The target is the bacterial Transcription regulator PadR N-terminal domain-containing protein.

Target sequence: MIFTYMCKTCGCSFRSRDFGNIERFIEPCILLLLSKSSSHGYGLMEDLEKHCGEKVDIGDLYRTLRRMEKDDWVKSDWEKNIAGPDRRTYTITADGKNFLMSAASSLIRTDKLIHRFLEGYQKIKIIH

Starting minibinder sequence: MNLSEAELKRYVSTLEDETINNRSMADFYWYNPQEPYAAERYEAYKKAYLEYKALLEKAEAELQ

Here is the predicted structure of the unmutated complex.
């Protein structure tokens, strides 16, 4: 199976033959991190990179967080900070937890399908 | 130019988004001085934040 996509660093589409990454569901990942504790936006960026394996653009992250707040999945407020500007802190809501649970259920089903596919592929590789 | 109540509410919502996002970007560069052009970007985003905040306050006053 061959896919073509643009490489962010070089713009070269000829290099890619990979089936794309399936794992980076930014909104569910944000909710997962916030279910552990509230966080500032740039702290989320660092944790998403650590857990998702790719750097997320900070401007896009803030736009995503704003959209999620309008959907009532997160809430935010300005936290007072004596050492510098106030920080915007994000907290998961009850509706955000419900969405996270729904997303996890869907991912569990998808994981089972992927596992079945890979088992079948391994059998083909062994048969020769 | 007179906006309908619905149009004014949408304008206020847009100004809220821009105010919050520009402040968040300024805060990012304040806390990350190692980023390229951090001081210049901080000042630019801070300026945009203050401009949008002023527009937002004016627009909110018109809703009342």
């Amino acid at each position: 199976m061959i896919f073509t996509y643009m490489c962010k660093t070089c713009g070269c589409s000829f290099r890619s033959r990979d089936f794309g990454n399936i794992e980076r569901f930014i909104e569910p990942c944000i909710l997962l991190l916030l279910s552990k504790s509230s966080s500032h936006g740039y702290g989320l960026m660092e944790d998403l990179e650590k857990h998702c394996g790719e750097k997320v653009d900070i401007g896009d992250l803030y736009r995503t967080l704003r959209r999620m707040e309008k959907d009532d999945w997160v809430k935010s407020d300005w936290e007072k900070n004596i050492a510098g500007p106030d920080r915007r802190t994000y907290t998961i809501t009850a509706d955000g937890k419900n969405f996270l649970m729904s997303a996890a259920s869907s991912l569990i089903r998808t994981d089972k399908l992927i596992h079945r596919f890979l088992e079948g592929y391994q059998k083909i590789k062994i048969i020769h | 130019m007179n906006l309908s109540e619905a149009e004014l509410k949408r304008y206020v919502s847009t100004l809220e988004d821009e105010t919050i996002n520009n402040r968040s970007m300024a805060d990012f560069y304040w806390y990350n001085p190692q980023e390229p052009y951090a001081a210049e970007r901080y000042e630019a985003y801070k300026k945009a934040y203050l401009e949008y905040k002023a527009l937002l306050e004016k627009a909110e006053a018109e809703l009342q």

All structures and effects described here are computed predictions, and binding has not been measured.

What happens when the starting binder receives Asp17Glu and Tyr31Glu, both in its first helix? Predicted affinity decreases sharply. Asp17 originally forms salt bridges with target Arg66 and Lys70. Tyr31 lies against target Tyr42, Pro85 and Arg87 and hydrogen-bonds to Asn81 and the Pro85 backbone. The mutant cannot be placed reliably on the target, so its contacts are unknown, and either replacement could be responsible.

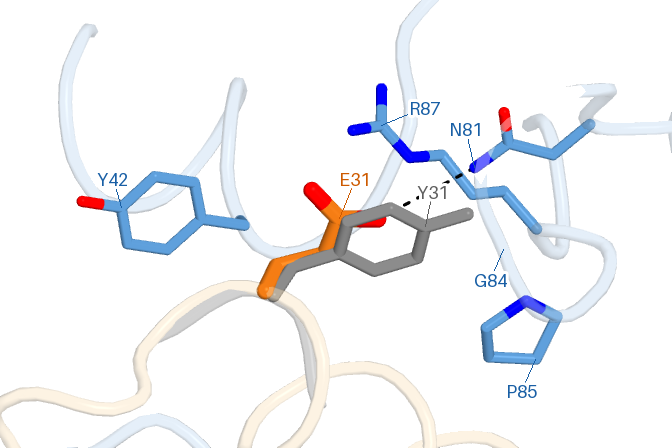
Binder Tyr31Glu, with the old side chain in gray, the new one in orange, and target Tyr42, Asn81, Gly84, Pro85 and Arg87 in blue. The close-ups each come from a single predicted structure, whose polar contacts are dashed; the text goes by what most predictions agree on, which may be fewer bonds.

How does Tyr31Asp fare on its own? This mutant is predicted to bind far worse than the starting design, and no dependable complex emerges. A short, charged aspartate probably cannot supply the broad surface of the tyrosine ring or reach its hydrogen-bonding partners in the target loop.

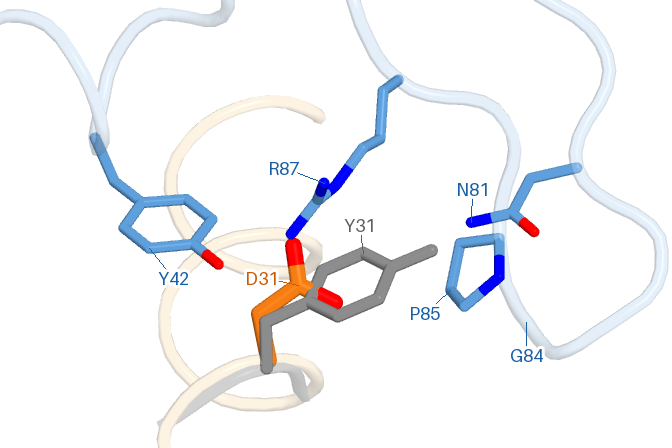
Binder Tyr31Asp, overlaid on the earlier design's pose, with target Tyr42, Asn81, Pro85 and Arg87.

What does Ser24Tyr do, earlier in the same helix? The calculation strongly disfavors it. The small serine rests against target Tyr62, while the mutant has no well-defined binding position. A large ring may be hard to fit here, although there are no reliable contacts to confirm that.

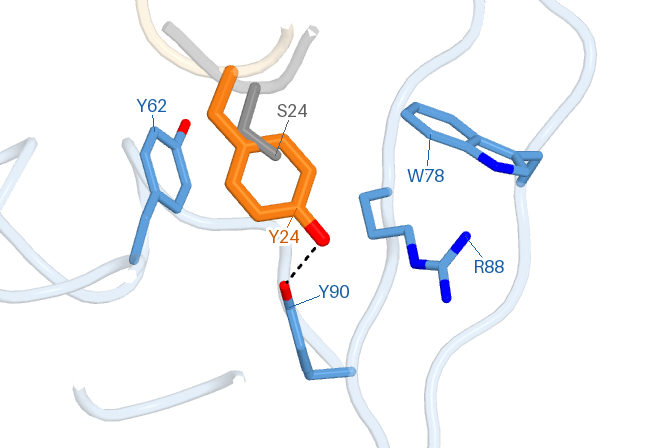
Binder Ser24Tyr among target Tyr62, Trp78, Arg88 and Tyr90.

What is the effect of Asp17Gln? It is expected to reduce affinity greatly relative to the starting design, and the binder's placement becomes uncertain. Glutamine can form hydrogen bonds but carries no charge, so the likely cost is the salt bridging to target Arg66 and Lys70.

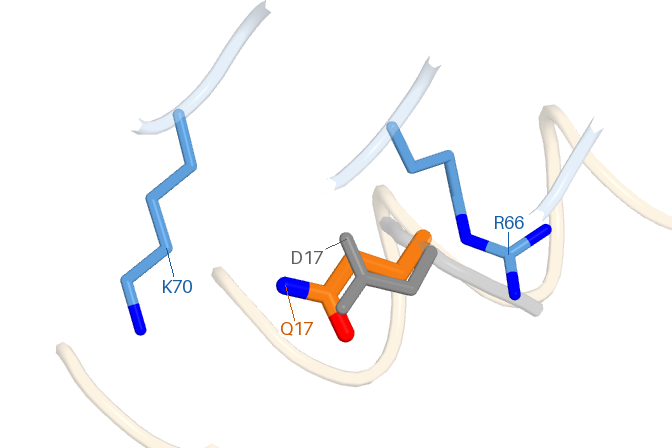
Binder Asp17Gln beside target Arg66 and Lys70.

How do Ser24Asn and Asp27Ser fare together? Predicted affinity increases sharply. Binder Asn24 keeps the serine's contact with target Tyr62, reaches Arg88 and hydrogen-bonds to Tyr90. At binder position 27, packing against target Pro85 gives way to a hydrogen bond with the Asp86 backbone. Binder Tyr31 also gains contact with target Gly84. Compact polar side chains seem to suit these target strands and the adjoining loop, though neither replacement can be credited separately. Both are carried forward in the best design so far.

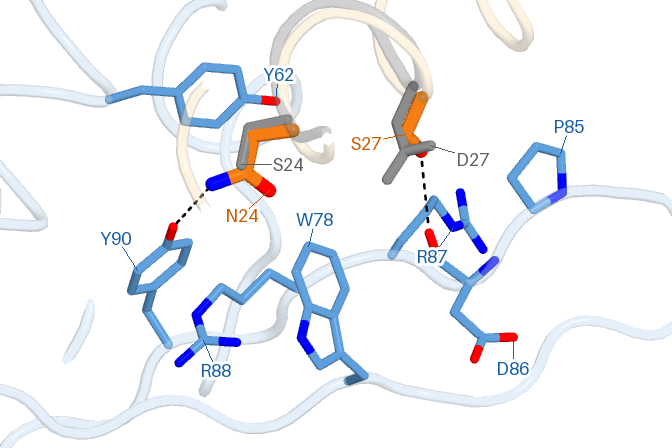
Binder Ser24Asn and Asp27Ser with target Tyr62, Pro85, Asp86, Arg88 and Tyr90.

What happens when this design receives Asp17Thr? The replacement is predicted to impair binding severely. Threonine hydrogen-bonds to target Arg66 and Lys70 and sits against Arg66, but the aspartate's salt bridges are gone. Since the partners are unchanged, the result suggests that these positive side chains need an opposing charge.

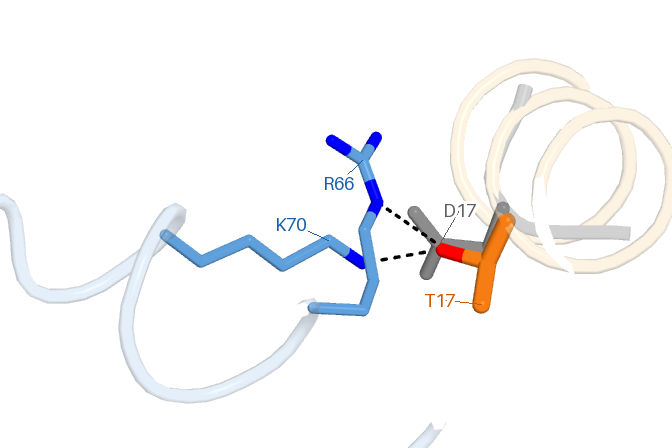
Binder Asp17Thr beside target Arg66 and Lys70.

What comes of combining Asn24Glu with Ser27Met? The pair is heavily disfavored by the calculation, which finds no convincing bound arrangement. In the best design so far, these positions hydrogen-bond to target Tyr90 and the Asp86 backbone. Glutamate adds length and charge, while methionine adds bulk and lacks serine's hydroxyl. Either could upset the fit, and Asn24 and Ser27 stay.

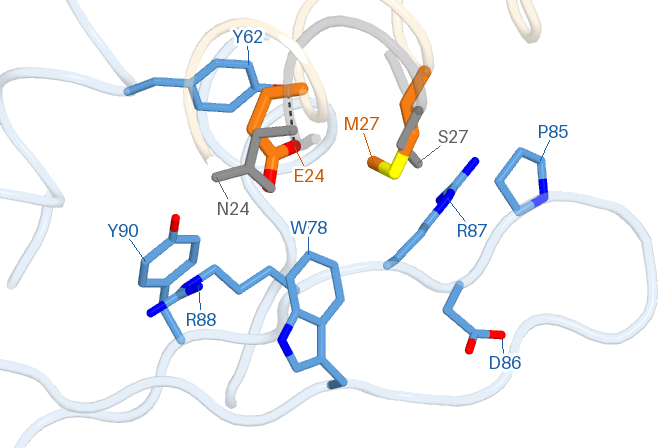
Binder Asn24Glu and Ser27Met with target Tyr62, Trp78, Asp86, Arg88 and Tyr90.

How does Asp17Gln behave now that the binder carries Asn24 and Ser27? Once again, the mutant is predicted to bind far worse, and its position on the target is unresolved. The hydrogen bonds gained farther along the helix apparently cannot make up for losing the charge that faces target Arg66 and Lys70.

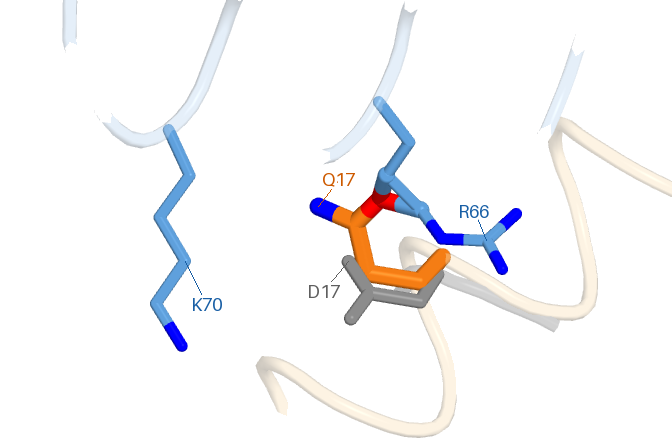
Binder Asp17Gln shown with target Arg66 and Lys70.

What do Ser13Ala and Asp17Asn do together? They are expected to reduce affinity substantially. Binder Ser13 only grazes target Lys70, and alanine makes no consistent target contact. Asn17 replaces the salt bridges to target Arg66 and Lys70 with hydrogen bonds. Because asparagine is nearly the same shape as aspartate, lost charge is again the likely explanation, though a contribution from Ser13Ala cannot be excluded.

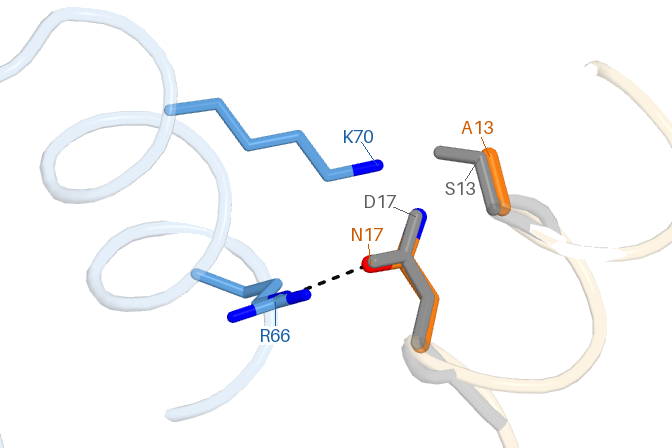
Binder Asp17Asn and Ser13Ala near target Arg66 and Lys70.

How does the binder respond to Asp17His? Predicted affinity falls steeply. Histidine lies against target Arg66 and hydrogen-bonds to it, but it forms no salt bridge and no longer engages Lys70. Like threonine, glutamine and asparagine, it offers polarity without negative charge, which appears insufficient here. Asp17 is retained.

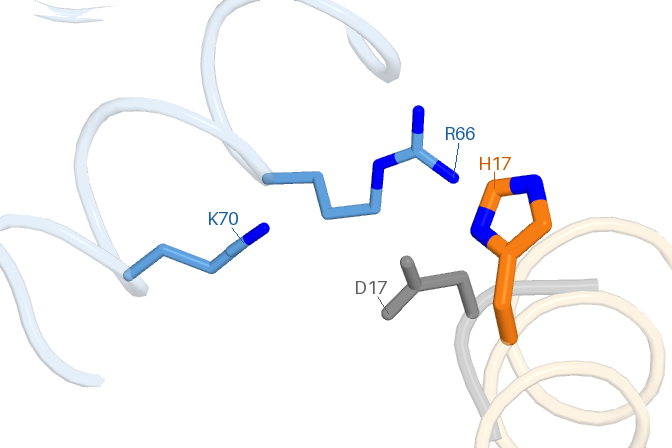
Binder Asp17His beside target Arg66 and Lys70.

What is the effect of Trp30Lys, near the end of the first helix? The calculation disfavors it by a wide margin. Binder Trp30 covers Gly84 and Pro85 in the target loop, whereas the mutant yields no trustworthy complex. Glycine and proline offer a good resting surface for a flat aromatic ring, and a flexible, charged lysine is probably a poor substitute.

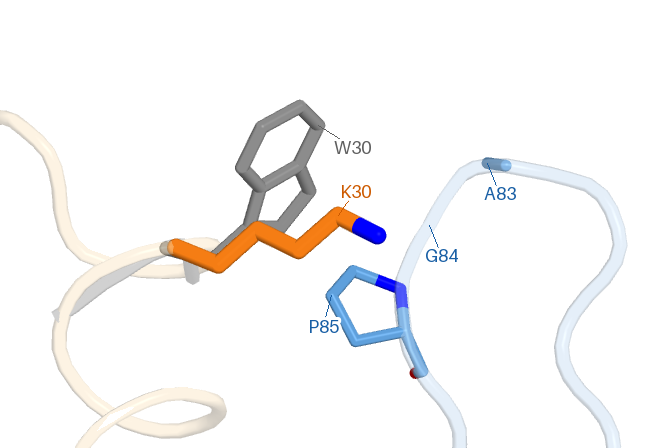
Binder Trp30Lys, overlaid on the earlier design's pose, with target Ala83, Gly84 and Pro85.

What does Asn21Phe do in the middle of that helix? It is predicted to improve binding. The asparagine only brushes target Tyr62, Arg63 and Arg66, while phenylalanine settles against Gly59, Tyr62 and Arg63. With no side chain at Gly59, the target helix plausibly has a hollow that the ring can fill. Phe21 joins Asn24 and Ser27 in the best design so far.

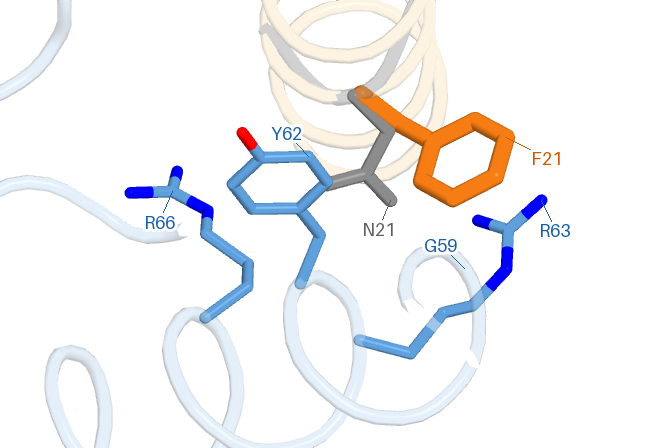
Binder Asn21Phe with target Gly59, Tyr62, Arg63 and Arg66.

How does this design respond to Phe28Asn? Predicted affinity is essentially unchanged. Binder Phe28 nestles against target Tyr42, Met45 and Ile58, while asparagine makes only glancing contact with Tyr42, Ile58 and Tyr62. A new hydrogen bond from binder Glu35 to target Tyr42 may offset the lost hydrophobic packing, but the contacts do not fully explain the tolerance. Phe28 is kept.

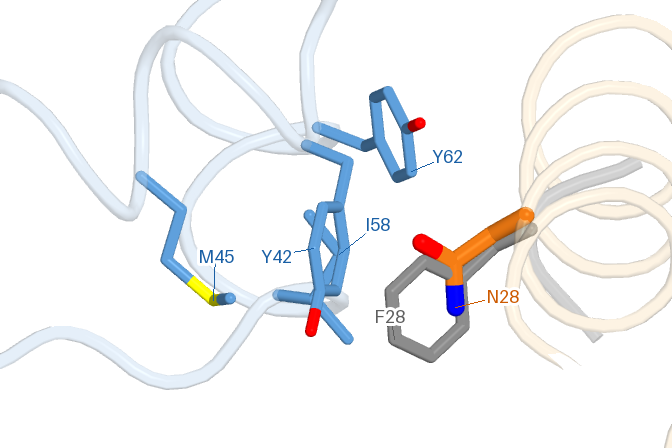
Binder Phe28Asn with target Tyr42, Met45, Ile58 and Tyr62.

What happens with Asn32Leu, in the loop after the binder's first helix? The calculation neither favors nor disfavors it. Leucine preserves the asparagine's packing against target Tyr42 but gives up the hydrogen bond to it, and binder Asn24 picks up contact with target Trp78. Either that bond contributes little or the changes balance out. The replacement is not carried forward.

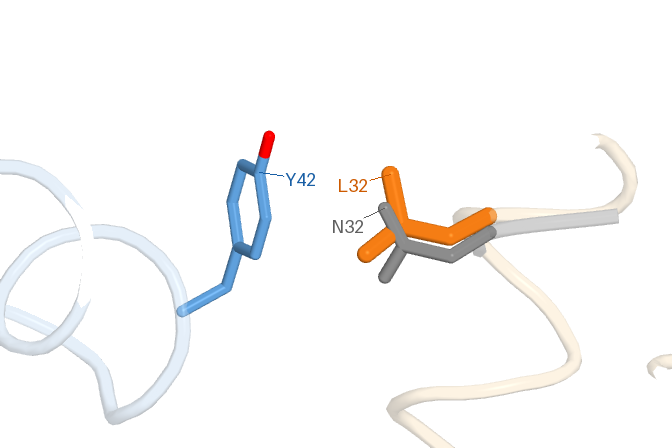
Binder Asn32Leu beside target Tyr42.

How does Ser13Glu fare? The mutant is predicted to bind about as well as the best design so far. Glutamate could in principle pair with target Lys70, but like serine it only skims that residue. Position 13 seems too peripheral for the added charge to matter, and the binder keeps its serine.

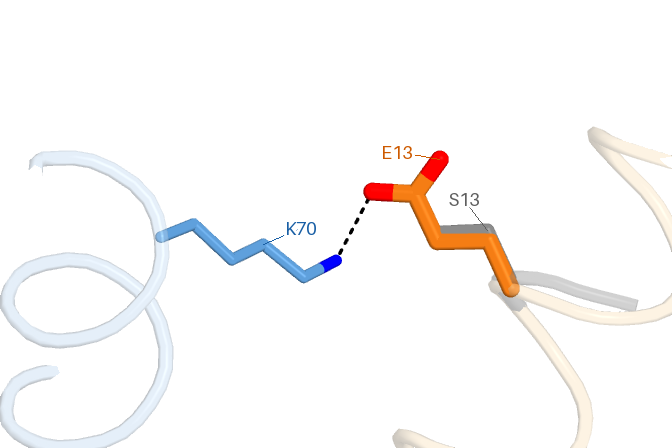
Binder Ser13Glu near target Lys70.

What follows from pairing Glu16Tyr with Ser27Arg? Together they are predicted to impair binding greatly. Binder Glu16 has only marginal contact with target Arg66, while Ser27 hydrogen-bonds to the target's Asp86 backbone. A long, positive arginine might fit poorly so near target Arg87 and Arg88. However, the mutant has no reliable placement, and the effects of the replacements cannot be separated.

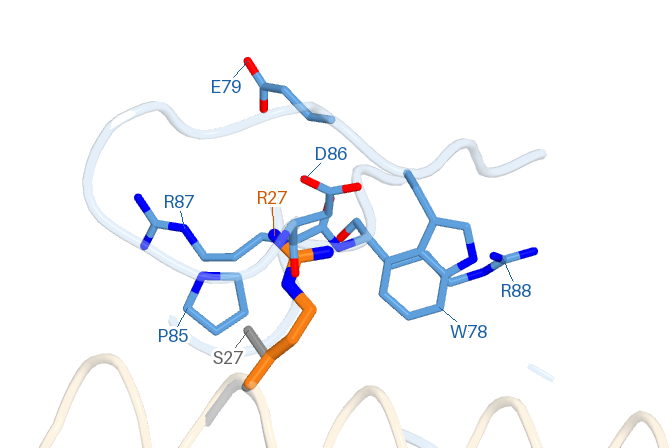
Binder Ser27Arg, overlaid on the earlier design's pose, with target Trp78, Pro85, Asp86, Arg87 and Arg88.

What do Ile20Tyr and Ser27Met do in combination? A large reduction in affinity is expected. Binder Tyr20 keeps the isoleucine's contacts with target Arg66 and Arg88 and adds packing and a hydrogen bond with Tyr90. Met27 lies against target Trp78 and Pro85 but forfeits the bond to the Asp86 backbone. Elsewhere, binder Glu18 loses a salt bridge with target Arg63, and binder Phe21 and Asn24 lose their packing against target Tyr62 and Arg88, respectively. The larger side chains appear to gain contacts at their neighbors' expense.

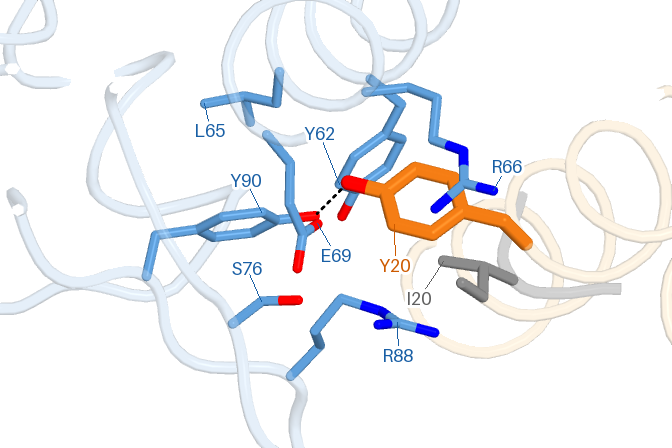
Binder Ile20Tyr with target Tyr62, Arg66, Ser76, Arg88 and Tyr90.

And what does Ile20Tyr do alone? It is predicted to bind worse than the best design so far, though the drop is smaller than with the pair. Tyrosine again contacts target Arg66 and Arg88 and hydrogen-bonds to Tyr90, while binder Tyr31 loses contact with target Gly84. The ring may shift how the helix sits, outweighing the new bond. The comparison also suggests that Ser27Met carries a cost of its own, at least alongside Tyr20.

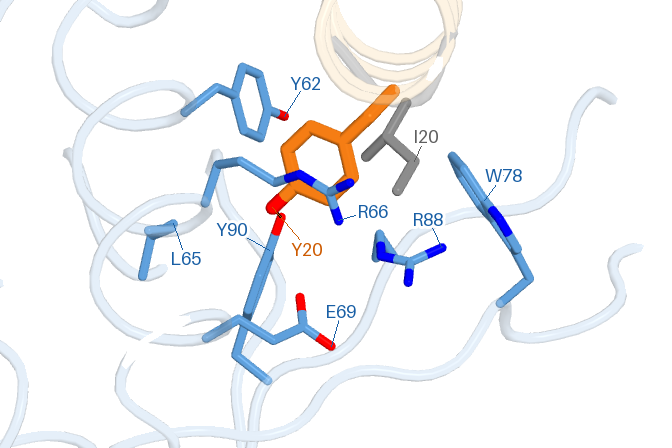
Binder Ile20Tyr with target Tyr62, Arg66, Trp78, Arg88 and Tyr90.

How do Asn24Tyr and Asn32Trp fare together? Predicted affinity decreases greatly. Binder Tyr24 still touches target Tyr62 and Arg88 and now reaches Gly41 and Ile58, but the hydrogen bond to Tyr90 disappears. Trp32 rests against target Tyr42 and Glu46 without the former hydrogen bond to Tyr42. Binder Ile20 moves from target Arg66 to Tyr62, and binder Ser27 gains a hydrogen bond to target Tyr42. Binder Glu18 loses its salt bridge to target Arg63, and binder Phe21 leaves target Gly59. Bulk at position 24 may be displacing the helix, which would fit the Ser24Tyr result, but Trp32 could share the blame.

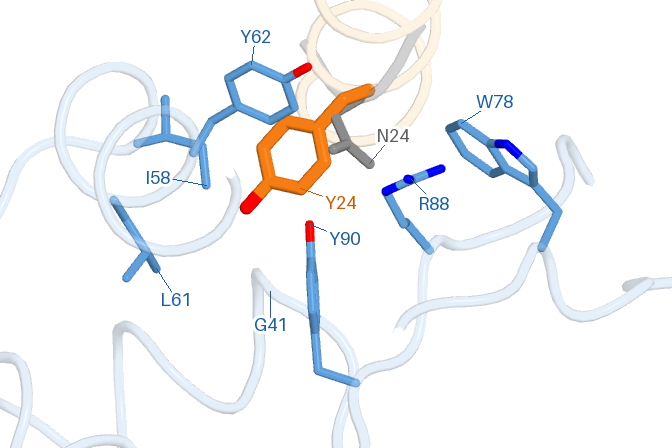
Binder Asn24Tyr with target Gly41, Ile58, Tyr62, Arg88 and Tyr90.

The best design overall carries Asn21Phe, Ser24Asn and Asp27Ser. It is predicted to bind far better than the starting design, and its interface is modelled with confidence.

Final sequence: MNLSEAELKRYVSTLEDETIFNRNMASFYWYNPQEPYAAERYEAYKKAYLEYKALLEKAEAELQ

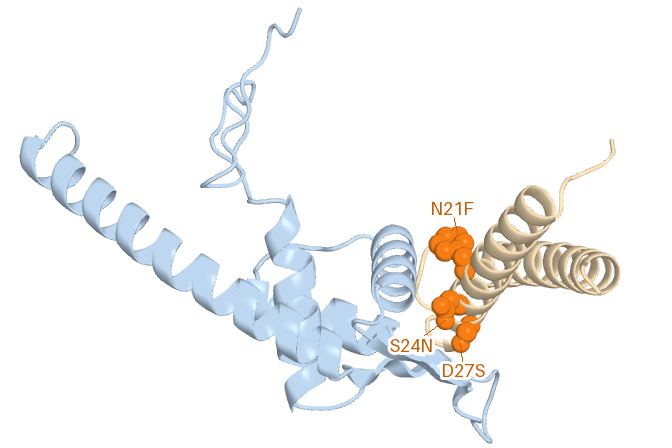
The whole final complex, with the target in pale blue, the binder in pale orange, and side chains that differ from the start as orange spheres.

The predictions favor a binder that lays one helix across the target's helices, strands and loop, with charges matched to the surface. The clearest preference is for aspartate at binder position 17, opposite target Arg66 and Lys70. Glutamate appears there only alongside Tyr31Glu, so its suitability remains open. Binder Glu18 and Arg23 form further salt bridges with target Arg63 and Asp86, and binder Met25 covers target Ile58, Gly59 and Tyr62, although no mutant tests these positions.

For packing, the calculation favors aromatic rings at binder positions 21, 30 and 31: phenylalanine over target Gly59, and tryptophan and tyrosine against the target loop around Pro85. It prefers isoleucine to tyrosine at position 20. It also favors the compact polar pair Asn24 and Ser27, which hydrogen-bond to target Tyr90 and the Asp86 backbone. Binder positions 13, 28 and 32 look more forgiving, as each tolerates the single replacement tried there.

The predictions argue against removing the binder's negative charge at position 17, exchanging the rings at 30 or 31 for charged side chains, and adding bulky residues at 20, 24 or 27, where new contacts can come at the cost of existing ones along the helix.